Nanobody mutations at the helical face of a YdhG-like protein

The target was a bacterial YdhG-like domain-containing protein. Its site was mostly helical, with a phenylalanine and a few other hydrophobic side chains set among glutamines and charged residues, and with loops alongside.

Target sequence: MGKLAEIKTKETDASIEDFINSVASEQKQKDSFTLIQLMQKLTMDNPKIWGTSIIGFGKLRYKSPSSGREVDWFKIGFSPRKANLTIYLCGDVKAQASSLEKLGKHKTGGGCIYINKLSDIDIKVLEEMLTTALSTKQ

Starting nanobody (VHH): QLQLVESGGGLVQAGGSLRLSCTASGSVLLMGWFRQGPGKEREFVASINHKYGNTNYADSVKGRFTISRDNAKNTLYLQMNSLKSEDTAVYYCAALAARGSVTGKYHWGKGTRVTVSS

Structure prediction before any mutation:
Amino acid sequence: MGKLAEIKTKETDASIEDFINSVASEQKQKDSFTLIQLMQKLTMDNPKIWGTSIIGFGKLRYKSPSSGREVDWFKIGFSPRKANLTIYLCGDVKAQASSLEKLGKHKTGGGCIYINKLSDIDIKVLEEMLTTALSTKQ
Amino acid sequence: QLQLVESGGGLVQAGGSLRLSCTASGSVLLMGWFRQGPGKEREFVASINHKYGNTNYADSVKGRFTISRDNAKNTLYLQMNSLKSEDTAVYYCAALAARGSVTGKYHWGKGTRVTVSS
């Protein structure tokens, strides 16, 4: 997630139902509901669409180190994309290297984990990783 | 607008049982129970996905509470067994509407009070 994408991505009032129904894969629809249930449990926040495709949970103030600008952002979230499910830890994923070794099939990038489907990973390990990420936020 | 009506709260002795109900006025994608104890923040209790039926529970209630749904009656249930004083709270039904959810927000009921006495 780059600086420009971060600045442009805003919380919206778009329908969660309409977005999930637009996802062609039934498996990704099912995985999306599982992720909503998990992330709502962990944050006690309602899901919101951020930008066009991110289902985000919670809200915090992020101050860009480079620009000093403050923007709203979500604490954790996910995006069911055509090629993958993107899971947003919004933190230092590399700091959780031992959990990543136990997670299952994935790729990482920035504050994100990319998976094909939830059945490729251990959801208990994912829950632990999301909990750790949440514990480091304001 | 989606309406949620809870019932089934009351006073019960520790170790006892209660069954909460929540009837929704329209179609829902996800329903759940949340609770707020005296002087505490609202916390998650349990949820169920209407389409696939998978459930999720808070660790503090797992094994004691069972969430279920009657699709014909559009009604969500919470069976609460082995109640403890820590379960005393106002219990709120919450739902993500299937259609017409323009804000992407959960709809909330007004709550039903559960008091567990020692």
């Amino acid at each position: 997630m780059g600086k420009l994408a971060e600045i442009k991505t805003k919380e919206t009032d778009a329908s969660i139902e309409d977005f999930i129904n637009s996802v062609a894969s039934e498996q990704k629809q099912k995985d999306s509901f599982t992720l909503i249930q998990l992330m709502q449990k962990l944050t006690m926040d309602n899901p919101k669409i951020w930008g066009t495709s991110i289902i985000g949970f919670g809200k915090l103030r992020y101050k860009s180190p480079s620009s000093g600008r403050e923007v709203d952002w979500f604490k954790i979230g996910f995006s069911p994309r055509k090629a993958n499910l993107t899971i947003y830890l919004c933190g230092d994923v590399k700091a959780q290297a031992s959990s990543l070794e136990k997670l299952g099939k994935h790729k990482t990038g920035g504050g994100c984990i990319y998976i094909n489907k939830l059945s490729d990973i251990d959801i208990k390990v994912l829950e632990e990783m999301l909990t750790t990420a949440l514990s480091t936020k304001q | 607008q989606l309406q949620l009506v809870e019932s089934g709260g009351g006073l019960v002795q520790a170790g006892g049982s209660l069954r909460l109900s929540c009837t929704a006025s329209g179609s829902v994608l996800l329903m759940g129970w949340f609770r707020q104890g005296p002087g505490k923040e609202r916390e998650f209790v349990a949820s169920i996905n209407h389409k696939y039926g998978n459930t999720n529970y808070a660790d503090s209630v797992k094994g004691r509470f069972t969430i279920s749904r009657d699709n014909a009656k559009n009604t969500l249930y919470l069976q609460m067994n082995s109640l403890k004083s820590e379960d005393t709270a106002v219990y709120y039904c919450a739902a993500l509407a299937a259609r017409g959810s323009v804000t992407g927000k959960y709809h909330w009921g007004k709550g039903t009070r559960v008091t567990v006495s020692s």

All structures and binding effects here came from computational prediction, and none was measured. Numbering runs sequentially along each chain, without an antibody scheme.

In the starting model, binder Leu29, Asn49 and Tyr52 gathered around target Phe33, while binder Phe34, Phe44 and Tyr106 covered the target from Gln40 to Pro47. Each round tested a mutation against the baseline, meaning the best design up to that point.

1. With L96R, the binder was expected to bind far less tightly. Binder Leu96 had only grazed target Ile16, and the arginine variant could not be placed reliably, so the contacts did not explain the drop. A long, charged side chain may have been hard to accommodate beside a hydrophobic residue. Leucine stayed.

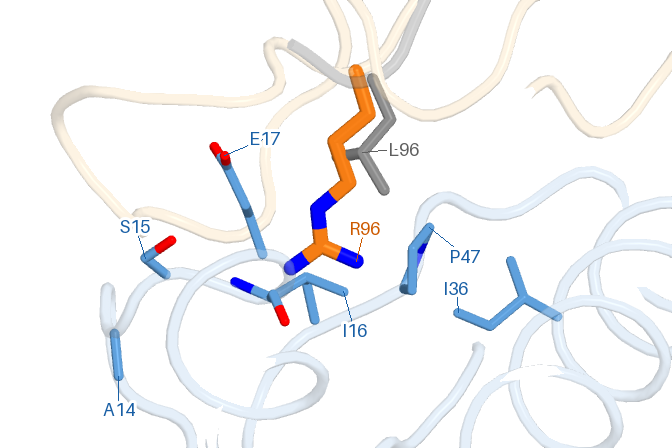
L96R overlaid on the earlier pose near target Ile16, Ile36 and Pro47, with the old side chain gray, the new one orange and target residues blue. The close-ups each come from a single predicted structure, whose polar contacts are dashed; only those that persist from model to model count as bonds in the text.

2. Consider K51H, which worsened predicted binding. Binder Lys51 had hydrogen-bonded to target Gln29, and the histidine variant gave no trustworthy pose. Histidine is shorter, stiffer and usually neutral, so lysine's reach or charge may have been missed. The baseline was unchanged.

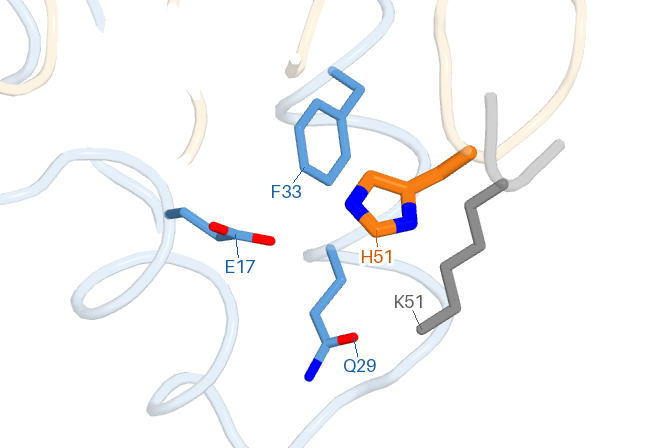
K51H beside target Glu17, Gln29 and Phe33.

3. Variant Y52F gave a predicted affinity gain. Binder Tyr52 had rested against target Lys30 and Phe33, and phenylalanine added Glu26 and Gln29. Without its hydroxyl, the ring perhaps settled better along the carbon portions of those side chains. Elsewhere, binder Asp59 formed a salt bridge with target Lys124, and binder Leu30 and Trp108 met target Phe33 and Met44, respectively. Binder Asn54 lost its backbone hydrogen bond to target Gln37, and binder Tyr106 its packing against target Asn46. Y52F was carried forward.

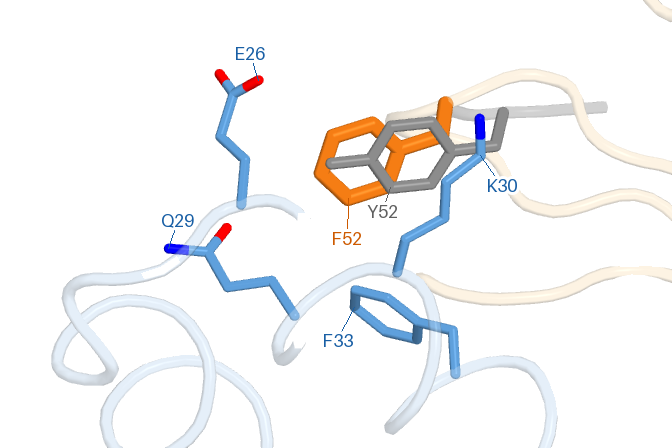
Y52F with target Glu26, Gln29, Lys30 and Phe33.

4. With Y106N, the binder was expected to hold less tightly. Binder Tyr106 had lain against target Gln40 and Pro47, with a backbone hydrogen bond to Asn46. Asparagine hydrogen-bonded to target Gln40 and Asn46 but gave up Pro47, and the salt bridge to target Lys124 also disappeared. The new polar contacts apparently could not replace the ring's broad surface, so tyrosine was kept.

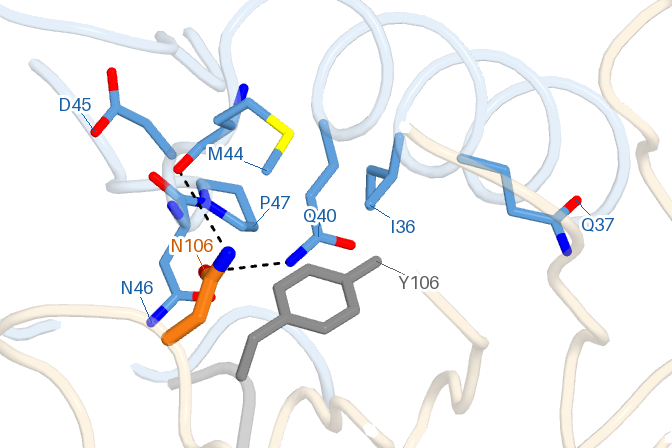
Y106N near target Gln40, Asn46 and Pro47.

5. Consider N54S, which improved computed binding. Binder Asn54 had been hydrogen-bonding to target Thr34, whereas serine made a backbone hydrogen bond to target Gln37. Binder Ser47 and Asn49 also gained hydrogen bonds to that glutamine, and binder Lys51 met target Phe33, although binder Leu30 and Trp108 lost some packing. The smaller side chain may have let its loop sit better against the helix. The baseline became Y52F+N54S.

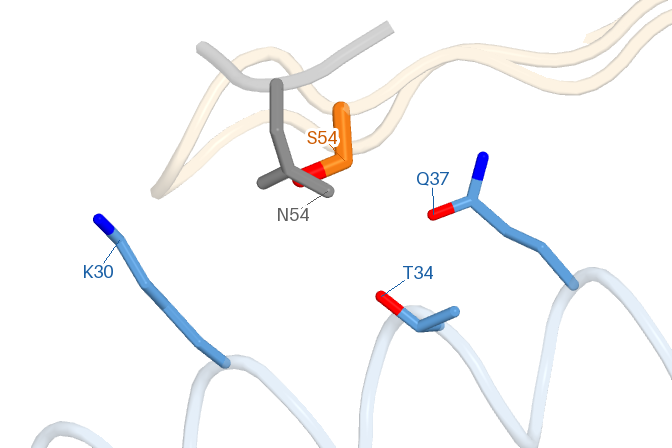
N54S alongside target Lys30, Thr34 and Gln37.

6. Variant K51N showed a large predicted affinity loss. In this baseline, binder Lys51 hydrogen-bonded to target Asn21 and Gln29 while lying across Phe33. The variant had no dependable pose to inspect. Asparagine can form hydrogen bonds too, but it is uncharged and was probably too short to span those partners. Lysine stayed.

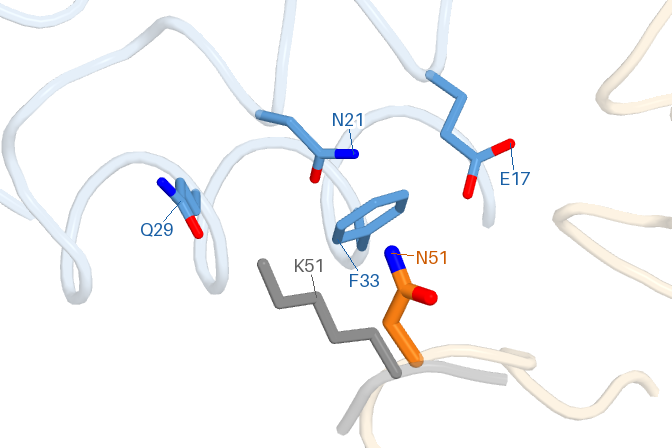
K51N among target Glu17, Asn21, Gln29 and Phe33.

7. With L30I, the binder was expected to bind more tightly. Binder Leu30 had contacted target Gln37, while isoleucine reached Phe33, Ile36 and Gln37, neighbours on one face of the helix. The two side chains are the same size, so branching nearer the backbone probably gave a better fit. Binder Asn56 gained a hydrogen bond to target Lys41, while binder Ser47 lost its backbone bond to target Gln37. L30I joined the baseline.

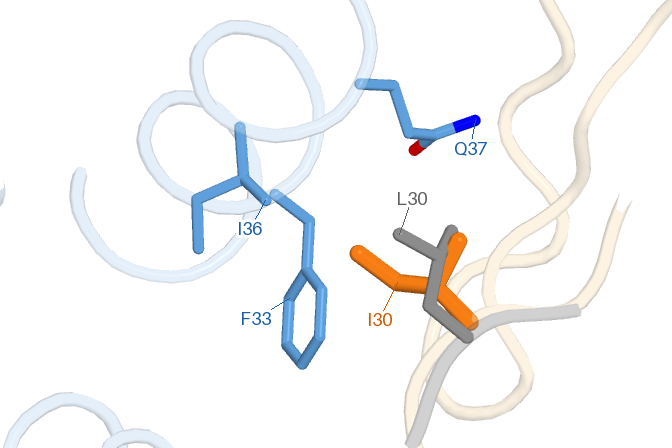
L30I against target Phe33, Ile36 and Gln37.

8. Consider N49S, which left predicted binding about the same. Serine kept binder Asn49's contact with target Phe33 but dropped its hydrogen bond to target Gln37, and a few contacts shifted elsewhere. That bond seemed dispensable, perhaps because other binder residues still engaged the glutamine. The baseline kept asparagine.

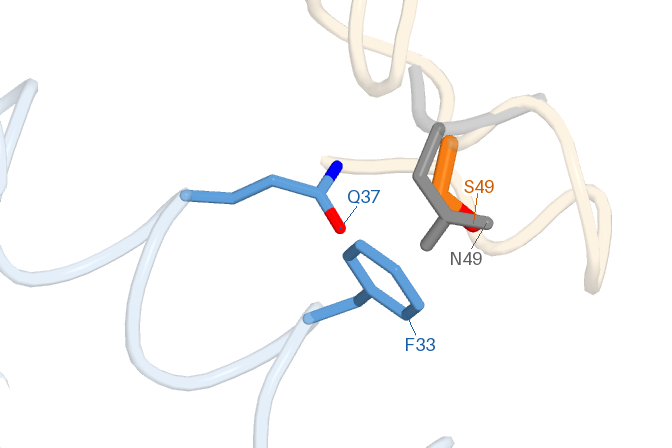
N49S next to target Phe33 and Gln37.

9. Variant N56Y brought a predicted affinity loss. Binder Asn56 had hydrogen-bonded to target Lys41. Tyrosine instead lay against target Gln37, Leu38 and Lys41 and hydrogen-bonded to Glu127. Other contacts appeared too, but binder Tyr57 lost its backbone hydrogen bond to target Lys41. The bonds to that lysine may have mattered more than the added surface, though the contacts alone did not settle it. The mutation was dropped.

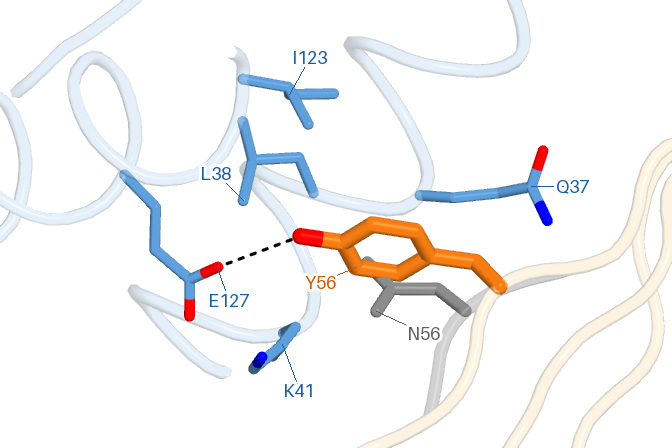
N56Y with target Gln37, Leu38, Lys41 and Glu127.

10. With G100S, the binder was expected to bind about as tightly as before. Neither glycine nor serine made a lasting contact with the target, which may explain the tolerance. Binder Leu29 slipped off target Phe33 without evident cost. Glycine was retained.

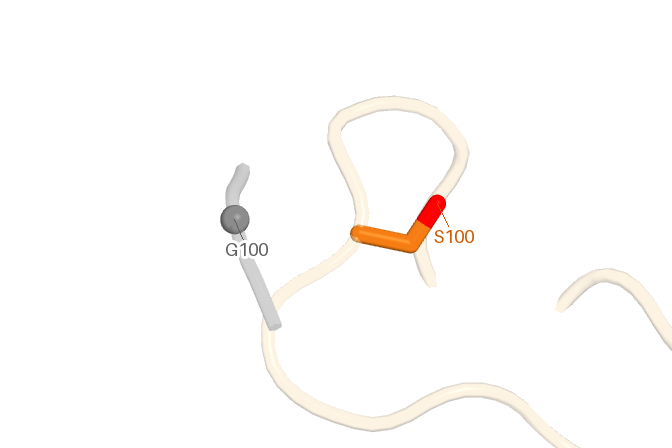
G100S, with no target residue close enough to be drawn.

11. Consider R99S, which made little difference to modelled binding. Binder Arg99 only brushed target Glu17, as did serine. An arginine near a glutamate can look like a useful charge pair, but this one apparently contributed little. The baseline stood.

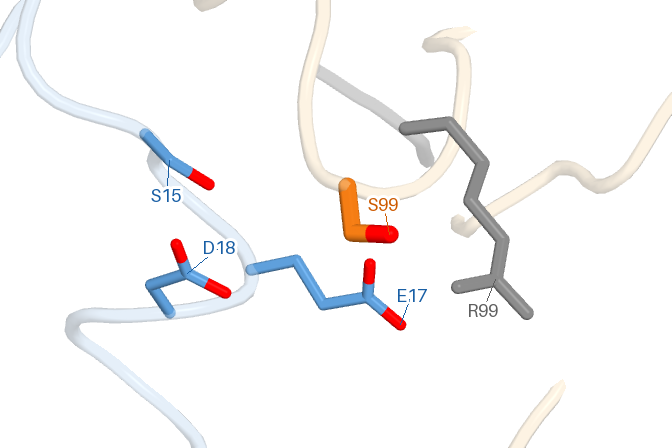
R99S near target Ser15, Glu17 and Asp18.

12. Variant T103H came out roughly level in predicted affinity. Binder Thr103 had touched target Asp13, and histidine touched Ser15 in the same loop. Binder Trp108 picked up target Met44, while binder Asn56 and Tyr57 lost their hydrogen bonds to target Lys41. Their loss was tolerated here, so it was probably not the whole explanation for N56Y. Threonine stayed.

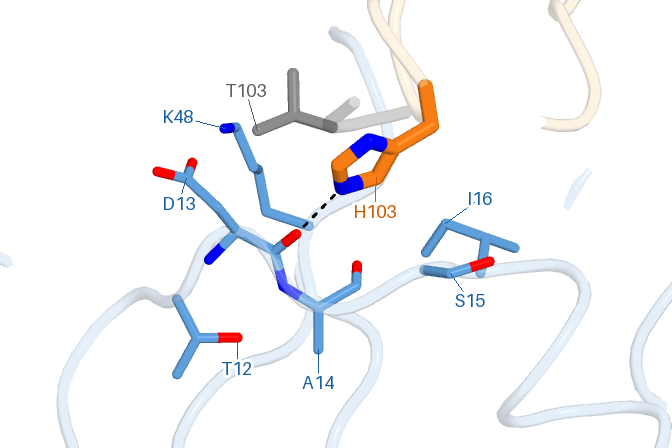
T103H beside target Asp13, Ser15 and Lys48.

13. With K51M, the binder was expected to bind much more weakly. Binder Lys51 had hydrogen-bonded to target Gln29 and leaned on Phe33, and the variant could not be positioned with confidence. Methionine offers a long, flexible chain without the charged amine. Taken with histidine and asparagine, it suggested that this position needed both lysine's reach and its tip. Lysine was kept.

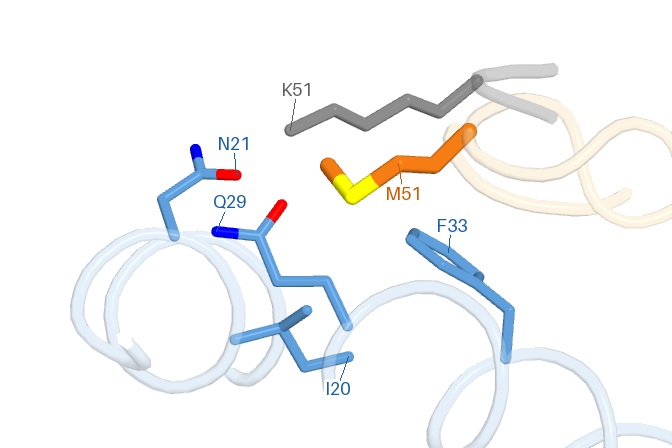
K51M overlaid on the earlier pose, with target Ile20, Asn21, Gln29 and Phe33.

14. Consider N49H, which sharply worsened predicted binding. Histidine still touched target Phe33 but lacked the hydrogen bond to Gln37. Serine had lost that bond harmlessly, so the more telling change was that binder Lys51 now also lost its hydrogen bond to target Gln29. The bulkier ring may have pushed the lysine out of position. Asparagine remained.

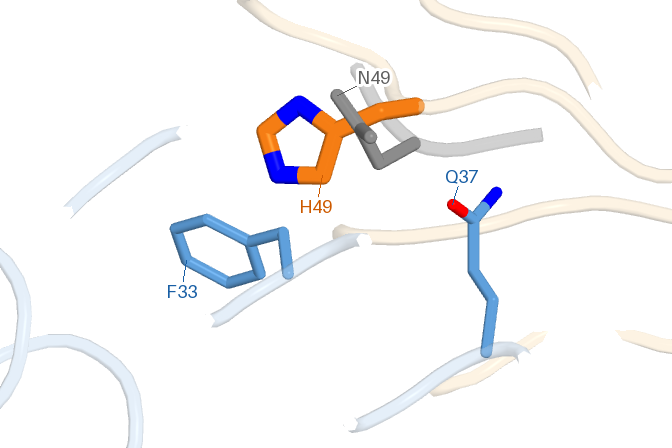
N49H next to target Phe33 and Gln37.

15. Variant Y106D produced a predicted affinity loss. Aspartate gave up binder Tyr106's packing against target Gln40 and Pro47 and its backbone hydrogen bond to Asn46, which it merely skimmed. As with Y106N, a short polar side chain seemed unable to cover this patch. The baseline kept tyrosine.

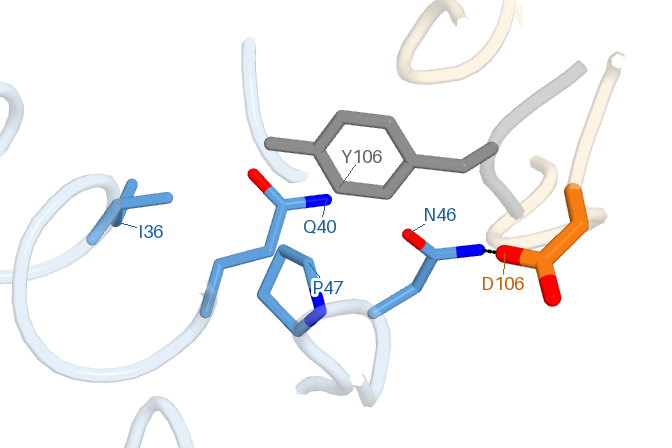
Y106D near target Ile36, Gln40, Asn46 and Pro47.

16. With L29S, the binder was expected to bind less tightly. Binder Leu29 had nestled against target Glu17 and Phe33, and serine hardly reached either. Binder Asn49 also lost its hydrogen bond to target Gln37, and binder Lys51 its contact with target Phe33. Leucine's bulk probably helped hold this cluster together, and it was retained.

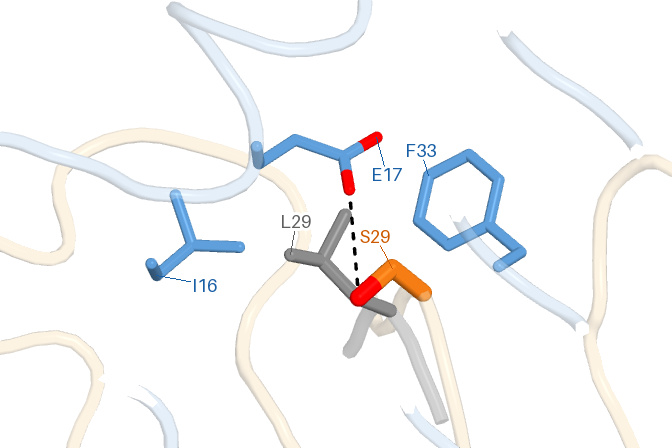
L29S with target Ile16, Glu17 and Phe33.

The best design overall was L30I+Y52F+N54S. It was predicted to bind far better than the start, and its interface was modelled with confidence.

Final sequence: QLQLVESGGGLVQAGGSLRLSCTASGSVLIMGWFRQGPGKEREFVASINHKFGSTNYADSVKGRFTISRDNAKNTLYLQMNSLKSEDTAVYYCAALAARGSVTGKYHWGKGTRVTVSS

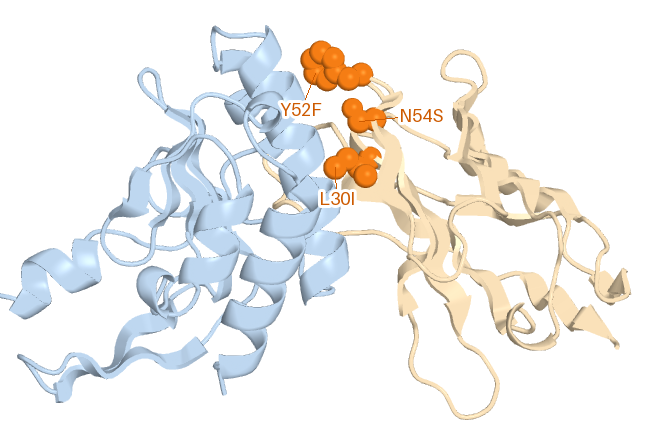
The final complex, with the target pale blue, the binder pale orange and the side chains changed by L30I+Y52F+N54S as orange spheres.

The predictions favored a binder that surrounded target Phe33 with well-fitted hydrophobic side chains: leucine at 29, isoleucine at 30 and phenylalanine at 52. Beside them, binder Lys51 reached target Gln29 and outperformed every replacement tried. Near target Gln37, compact polar residues were preferred, with serine at binder position 54 and asparagine or serine at 49. Farther along, the models favored binder Asn56 by target Lys41 and the ring of binder Tyr106 over target Gln40 and Pro47.

The predictions argued against arginine at binder position 96, bulky rings at 49 or 56, and short polar residues at 29 or 106. Binder positions 99, 100 and 103 each tolerated the one substitution tried, without benefit. On this target, modest adjustments of shape along the helix did more for predicted binding than adding bulk.